# Fitting a nanobody to the PhiH1 repressor-like protein

This site on the PhiH1 repressor-like protein poses a problem of mixed chemistry. Valine and leucine side chains, which favor nonpolar partners, lie among glutamates, arginines and asparagines, which need polar partners or water. A binder has to accommodate both across a surface of helices and loops.

Target sequence: MRKPGDWMQNPTDERILEVLNTGLELGPSTIARNIDRHRTGVSRRLSVLTDYGLAKQVDDGYYAITDLGEQYLEGELDASELDESANGH

Starting nanobody: QVQLQESGGGLVQAGGSLRLSCAASGTIFRDYSMGWYRQAPGKQREWVAGIAKNGYPVYADFVKGRFTISRDNAKNTVFLQMNSLKPEDTAVYYCNRASYRGSDDYFPWGKGTQVTVSS

Residues are numbered sequentially along each chain, without an antibody numbering scheme. All structures and effects come from calculations on the interface, and none from experiment. Each trial makes one change to the current lead, initially the starting nanobody.

## Trial 1: A98W

Binder Ala98, in CDR3, rests against target Leu24. What happens when it becomes tryptophan?

The predicted effect is strongly negative, and the change is dropped. The nanobody can no longer be placed reliably, probably because the broad, rigid ring does not fit here.

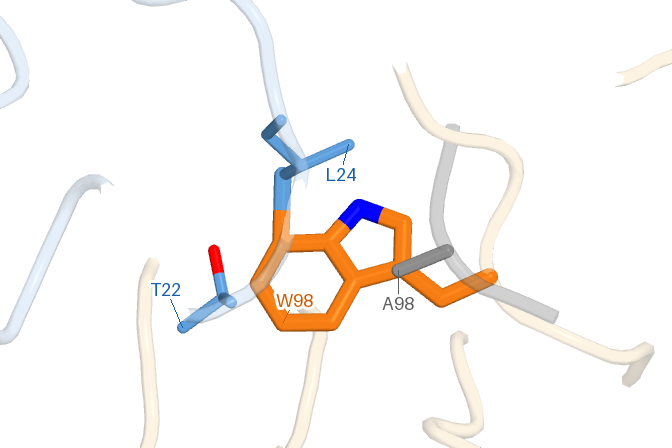
A98W near target Thr22 and Leu24, with the old side chain gray, the new one orange and target residues blue, as in every close-up. Dashes in these pictures mark polar contacts in a single prediction; the discussion ignores those that don't recur across predictions.

## Trial 2: S99I

Binder Ser99, also in CDR3, grazes target Gly23 and Leu24. How does isoleucine compare?

Predicted binding is improved, and this design becomes the current lead. Ile99 only brushes Thr22, Gly23 and Leu24, but binder Tyr100 gains a backbone-to-backbone hydrogen bond with target Gly23, while binder Ala52 loosens from Thr22. The branched side chain may act by shaping the loop.

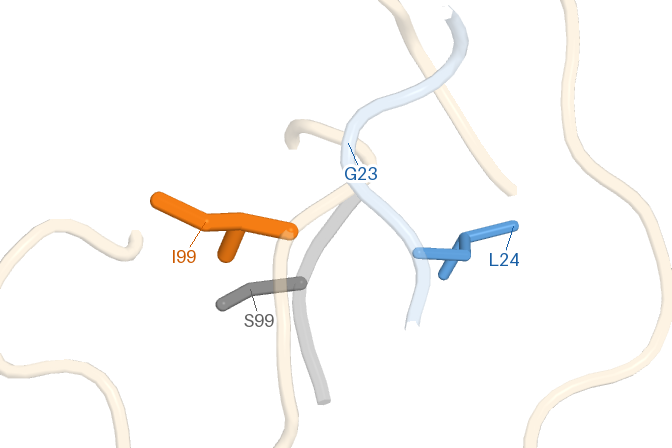
S99I beside target Gly23 and Leu24.

## Trial 3: Y56F

In CDR2, binder Tyr56 lies against target Glu18 and Val19. Does removing its hydroxyl matter?

Predicted binding is essentially unchanged, so tyrosine stays. Phenylalanine keeps the same contacts, suggesting that the hydroxyl adds little. Elsewhere, binder Asp61 moves against target Arg33.

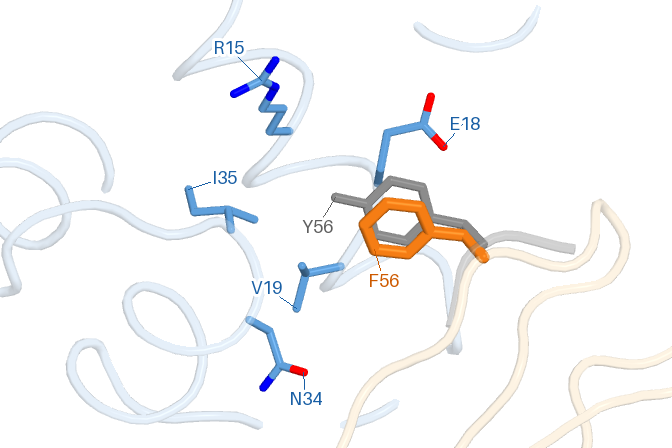
Y56F among target Arg15, Glu18, Val19, Asn34 and Ile35.

## Trial 4: V58H

Binder Val58, in CDR2, nestles among target Val19, Thr22 and Asn34. What does histidine do there?

It is expected to reduce affinity sharply and is set aside. No dependable binding arrangement emerges, perhaps because the ring is too large for the space valine fills.

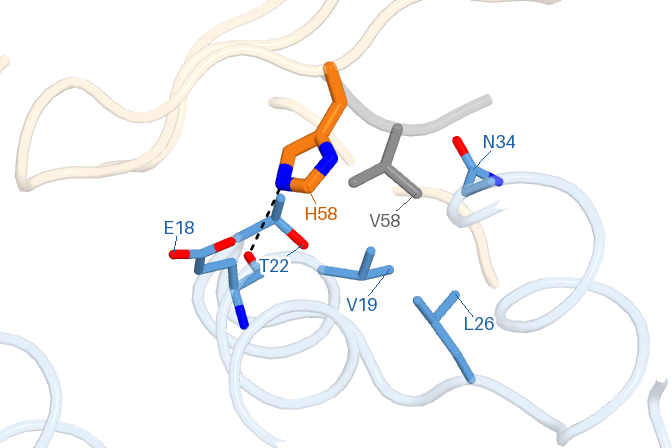
V58H with target Glu18, Val19, Thr22, Leu26 and Asn34.

## Trial 5: N54Y

In the current lead, CDR2 residue Asn54 hydrogen-bonds to target Glu18. How does tyrosine fare in its place?

Predicted binding is greatly reduced, so asparagine remains. Tyr54 makes no lasting contact, and a new salt bridge from binder Arg101 to target Glu25 does not compensate. The short amide probably meets the carboxylate at a distance and angle that tyrosine cannot match.

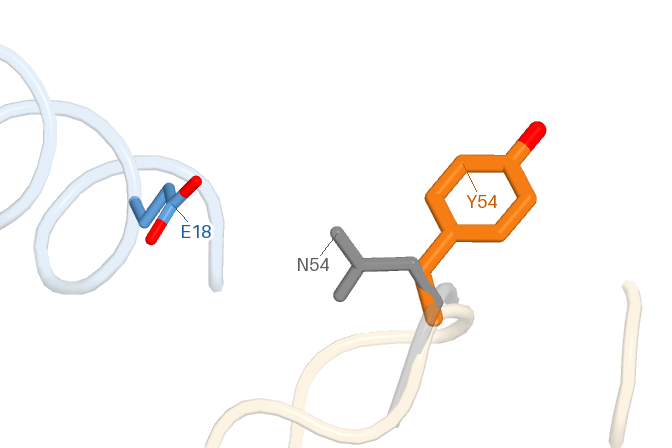
N54Y near target Glu18.

## Trial 6: Y56T

What if binder Tyr56, which covers target Glu18 and Val19, shrinks to threonine?

The predicted effect is neutral, and the current lead stands. Thr56 touches Glu18 but loses Val19, while binder Ala52 regains its contact with Thr22. An aromatic ring appears optional here.

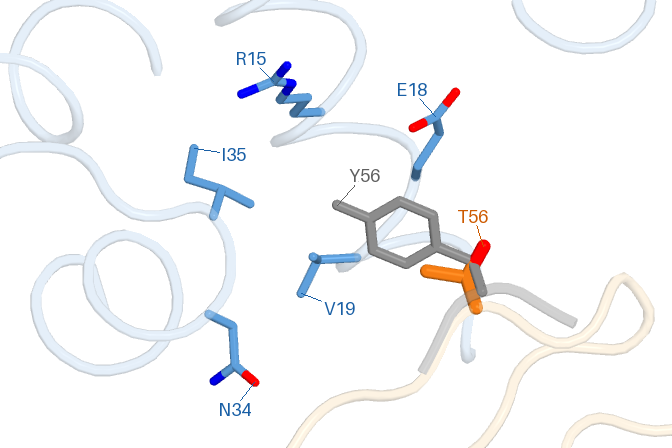
Y56T with target Arg15, Glu18, Val19, Asn34 and Ile35.

## Trial 7: A52S

Binder Ala52, in CDR2, now only skims target Thr22. Does adding a hydroxyl make a difference?

Expected affinity hardly moves, and alanine is kept. Ser52 sits more firmly against Thr22 but forms no hydrogen bond to the target, which may be why it brings no gain.

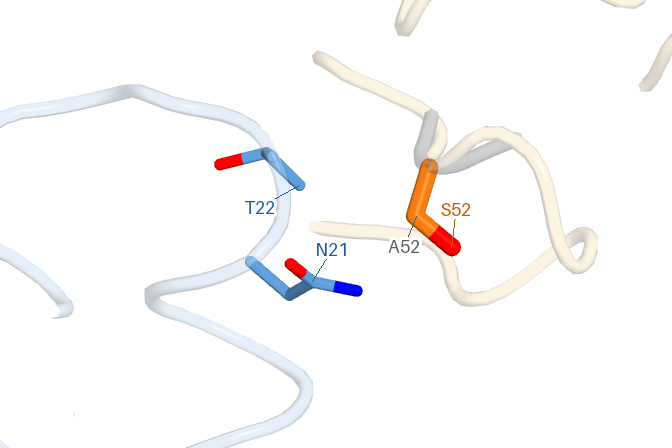
A52S next to target Asn21 and Thr22.

## Trial 8: V58L

Binder Val58 contacts target Val19, Thr22 and Asn34. What follows from substituting leucine, another aliphatic residue?

The predicted effect is severely negative, so valine stays. As with histidine, the model finds no convincing complex. Leucine is nonpolar like valine, so size or branching is the likely constraint.

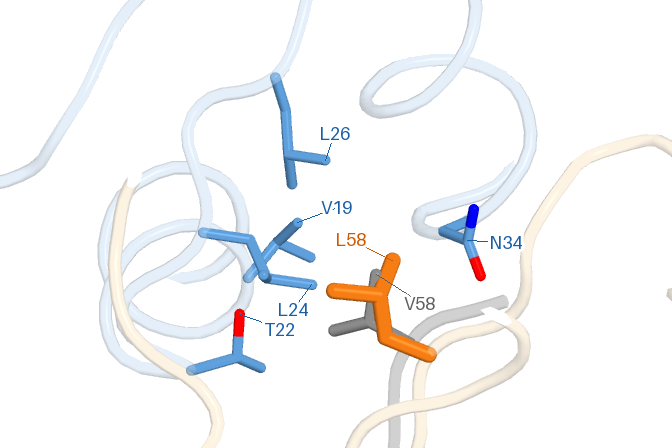
V58L amid target Val19, Thr22, Leu24, Leu26 and Asn34.

## Trial 9: A98V

How does valine compare with binder Ala98, which touches target Leu24?

Predicted binding stays level, and the change is not adopted. Val98 reaches Gly23 as well as Leu24. Binder Ala52 meets Thr22, Val58 meets Leu24, and Arg101 forms a salt bridge with target Asp59. Losing the backbone bond between binder Tyr100 and Gly23 may offset these gains.

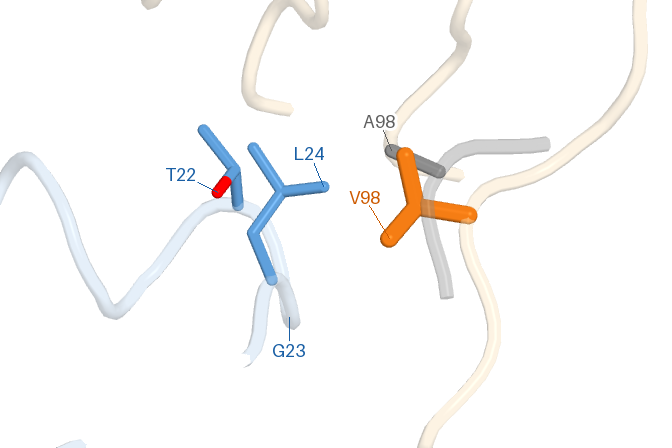
A98V beside target Thr22, Gly23 and Leu24.

## Trial 10: A98I

And what if the same Ala98, against target Leu24, becomes isoleucine?

This change is expected to enhance affinity and joins S99I in the current lead. Ile98 spans target Thr22, Gly23 and Leu24. Binder Ala52 and Val58 again meet Thr22 and Leu24, respectively, while Tyr100 loses its Gly23 backbone bond and its Glu25 contact. Isoleucine seems to cover more of this loop than valine does, without tryptophan's bulk.

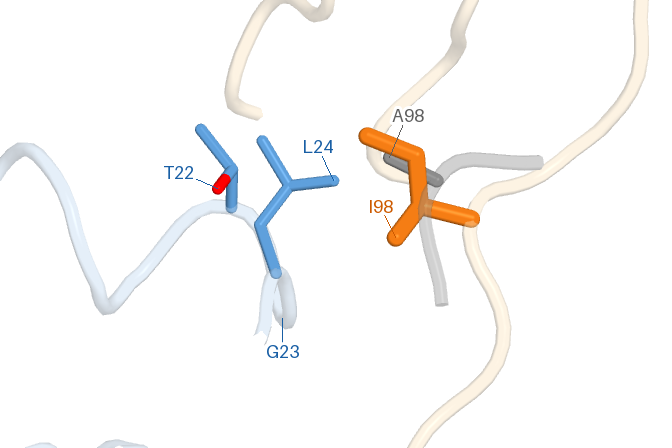
A98I beside target Thr22, Gly23 and Leu24.

## Trial 11: Y100P

Binder Tyr100, in CDR3, now leans on target Gly23 and hydrogen-bonds to Glu70. What is the effect of proline?

The predicted effect is positive, and Y100P is carried forward. Pro100 merely grazes target Glu25, but neighboring Arg101 gains contact with target Tyr62. Removing the large ring may let the loop settle more favorably.

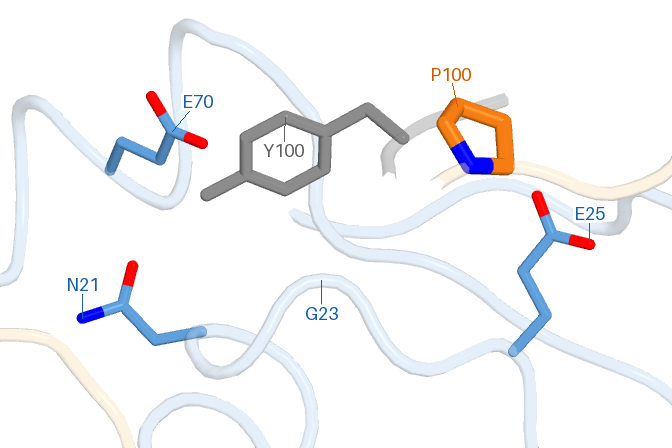
Y100P with target Asn21, Gly23, Glu25 and Glu70.

## Trial 12: P100A

Binder Pro100 makes only glancing contact with target Glu25. How does alanine behave instead?

Predicted binding is about the same, and proline is retained. Ala100 touches Glu25 just as lightly. The previous gain therefore probably owes more to losing tyrosine than to proline's rigidity.

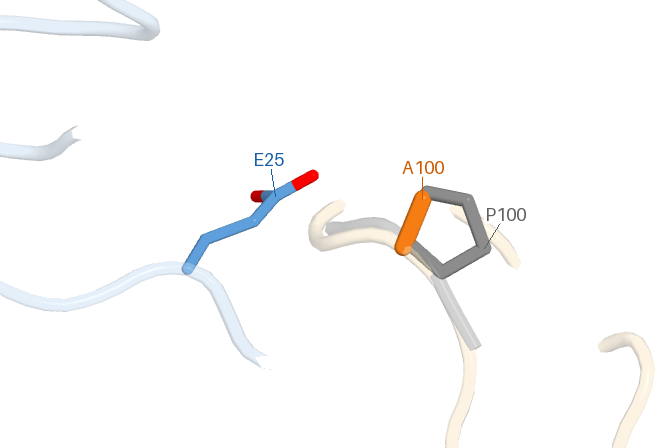
P100A near target Glu25.

## Trial 13: Y56F

With CDR3 altered, binder Tyr56 still lies on target Glu18 and Val19. What does phenylalanine do in this setting?

Predicted binding is again unchanged, leaving tyrosine in place. The contacts persist, and the hydroxyl still looks dispensable.

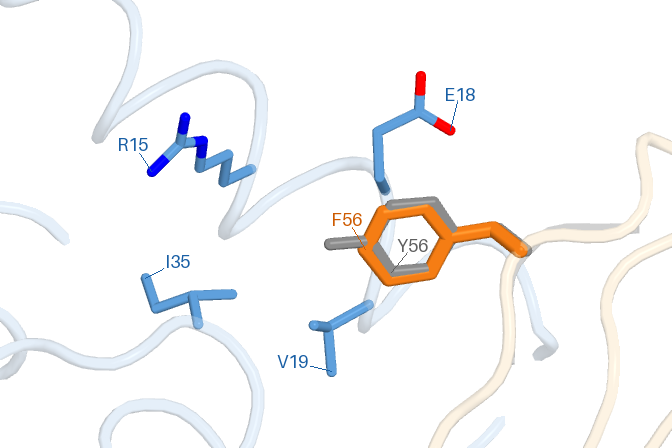
Y56F with target Arg15, Glu18, Val19 and Ile35.

## Trial 14: Y59L

Binder Tyr59, in CDR2, hydrogen-bonds through its backbone to target Asn34. What happens with leucine?

The predicted effect is negligible, so the current lead holds. Leu59 makes the same bond, which needs only main-chain atoms.

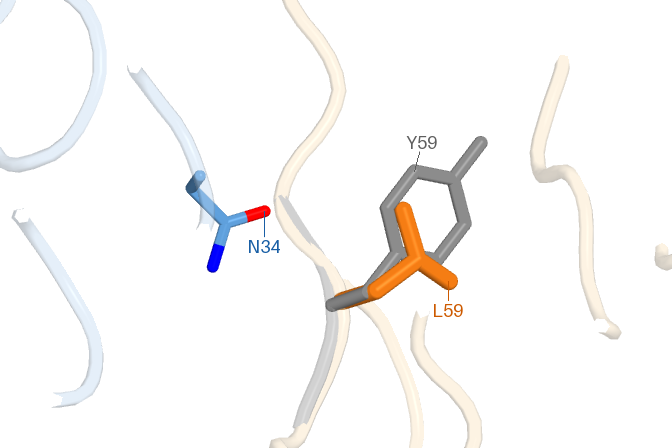
Y59L near target Asn34.

## Trial 15: R101I

Binder Arg101, in CDR3, contacts target Tyr62 and Glu25, holding the latter with a salt bridge and a backbone hydrogen bond. How does uncharged isoleucine compare?

Expected affinity is little altered, and arginine stays. Ile101 keeps the backbone bond and packing with Glu25 but loses the salt bridge and Tyr62. The charge pair may be worth little, as is common where water competes.

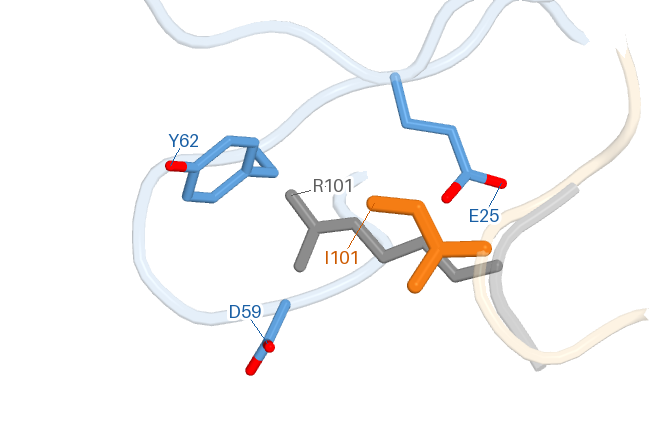
R101I with target Glu25, Asp59 and Tyr62.

## Trial 16: Y59F

What if binder Tyr59, whose backbone bonds to target Asn34, becomes phenylalanine?

Predicted binding holds steady, and the change is not kept. The bond survives here too, so the side chain seems to matter little.

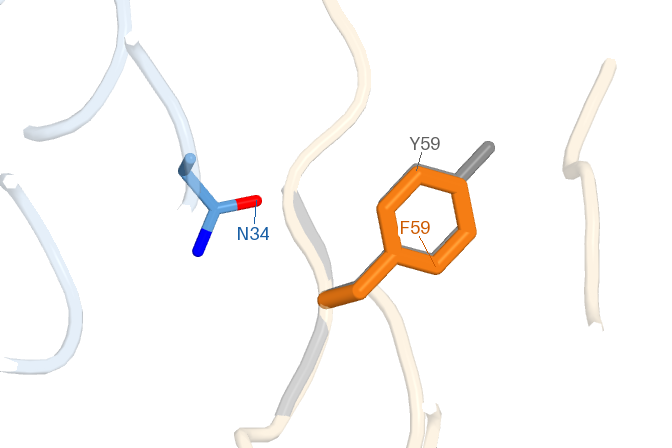
Y59F near target Asn34.

## The resulting design

The best design combines A98I, S99I and Y100P. Its predicted binding is greatly improved over the start, and its interface is modelled with confidence.

Final nanobody: QVQLQESGGGLVQAGGSLRLSCAASGTIFRDYSMGWYRQAPGKQREWVAGIAKNGYPVYADFVKGRFTISRDNAKNTVFLQMNSLKPEDTAVYYCNRIIPRGSDDYFPWGKGTQVTVSS

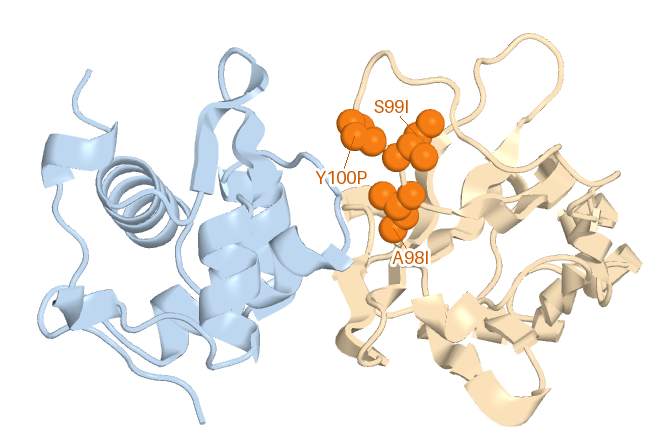
The final complex, with the target pale blue, the binder pale orange and side chains that differ from the start as orange spheres.

## What this target wants from a binder

The predictions favor closely fitted aliphatic side chains around target Val19 and the stretch from Thr22 to Leu24: valine at binder position 58 and isoleucine at 98. In CDR3 they also favor isoleucine over serine at 99, and proline or alanine over tyrosine at 100. At 54, asparagine is preferred, probably for its hydrogen bond to target Glu18.

Binder Ser33 bonds to the target's Thr22 backbone, Trp47 covers Leu24 and Leu26, and Asp61 pairs with Thr30 and Arg33. These help carry the modelled interface, though no trial varies them. Binder positions 59 and 101 supply backbone hydrogen bonds and tolerate the replacements tried, as do the side-chain contacts at 52 and 56.

The predictions argue against oversized residues at sensitive positions: tryptophan at 98, histidine or even leucine at 58, and tyrosine at 54.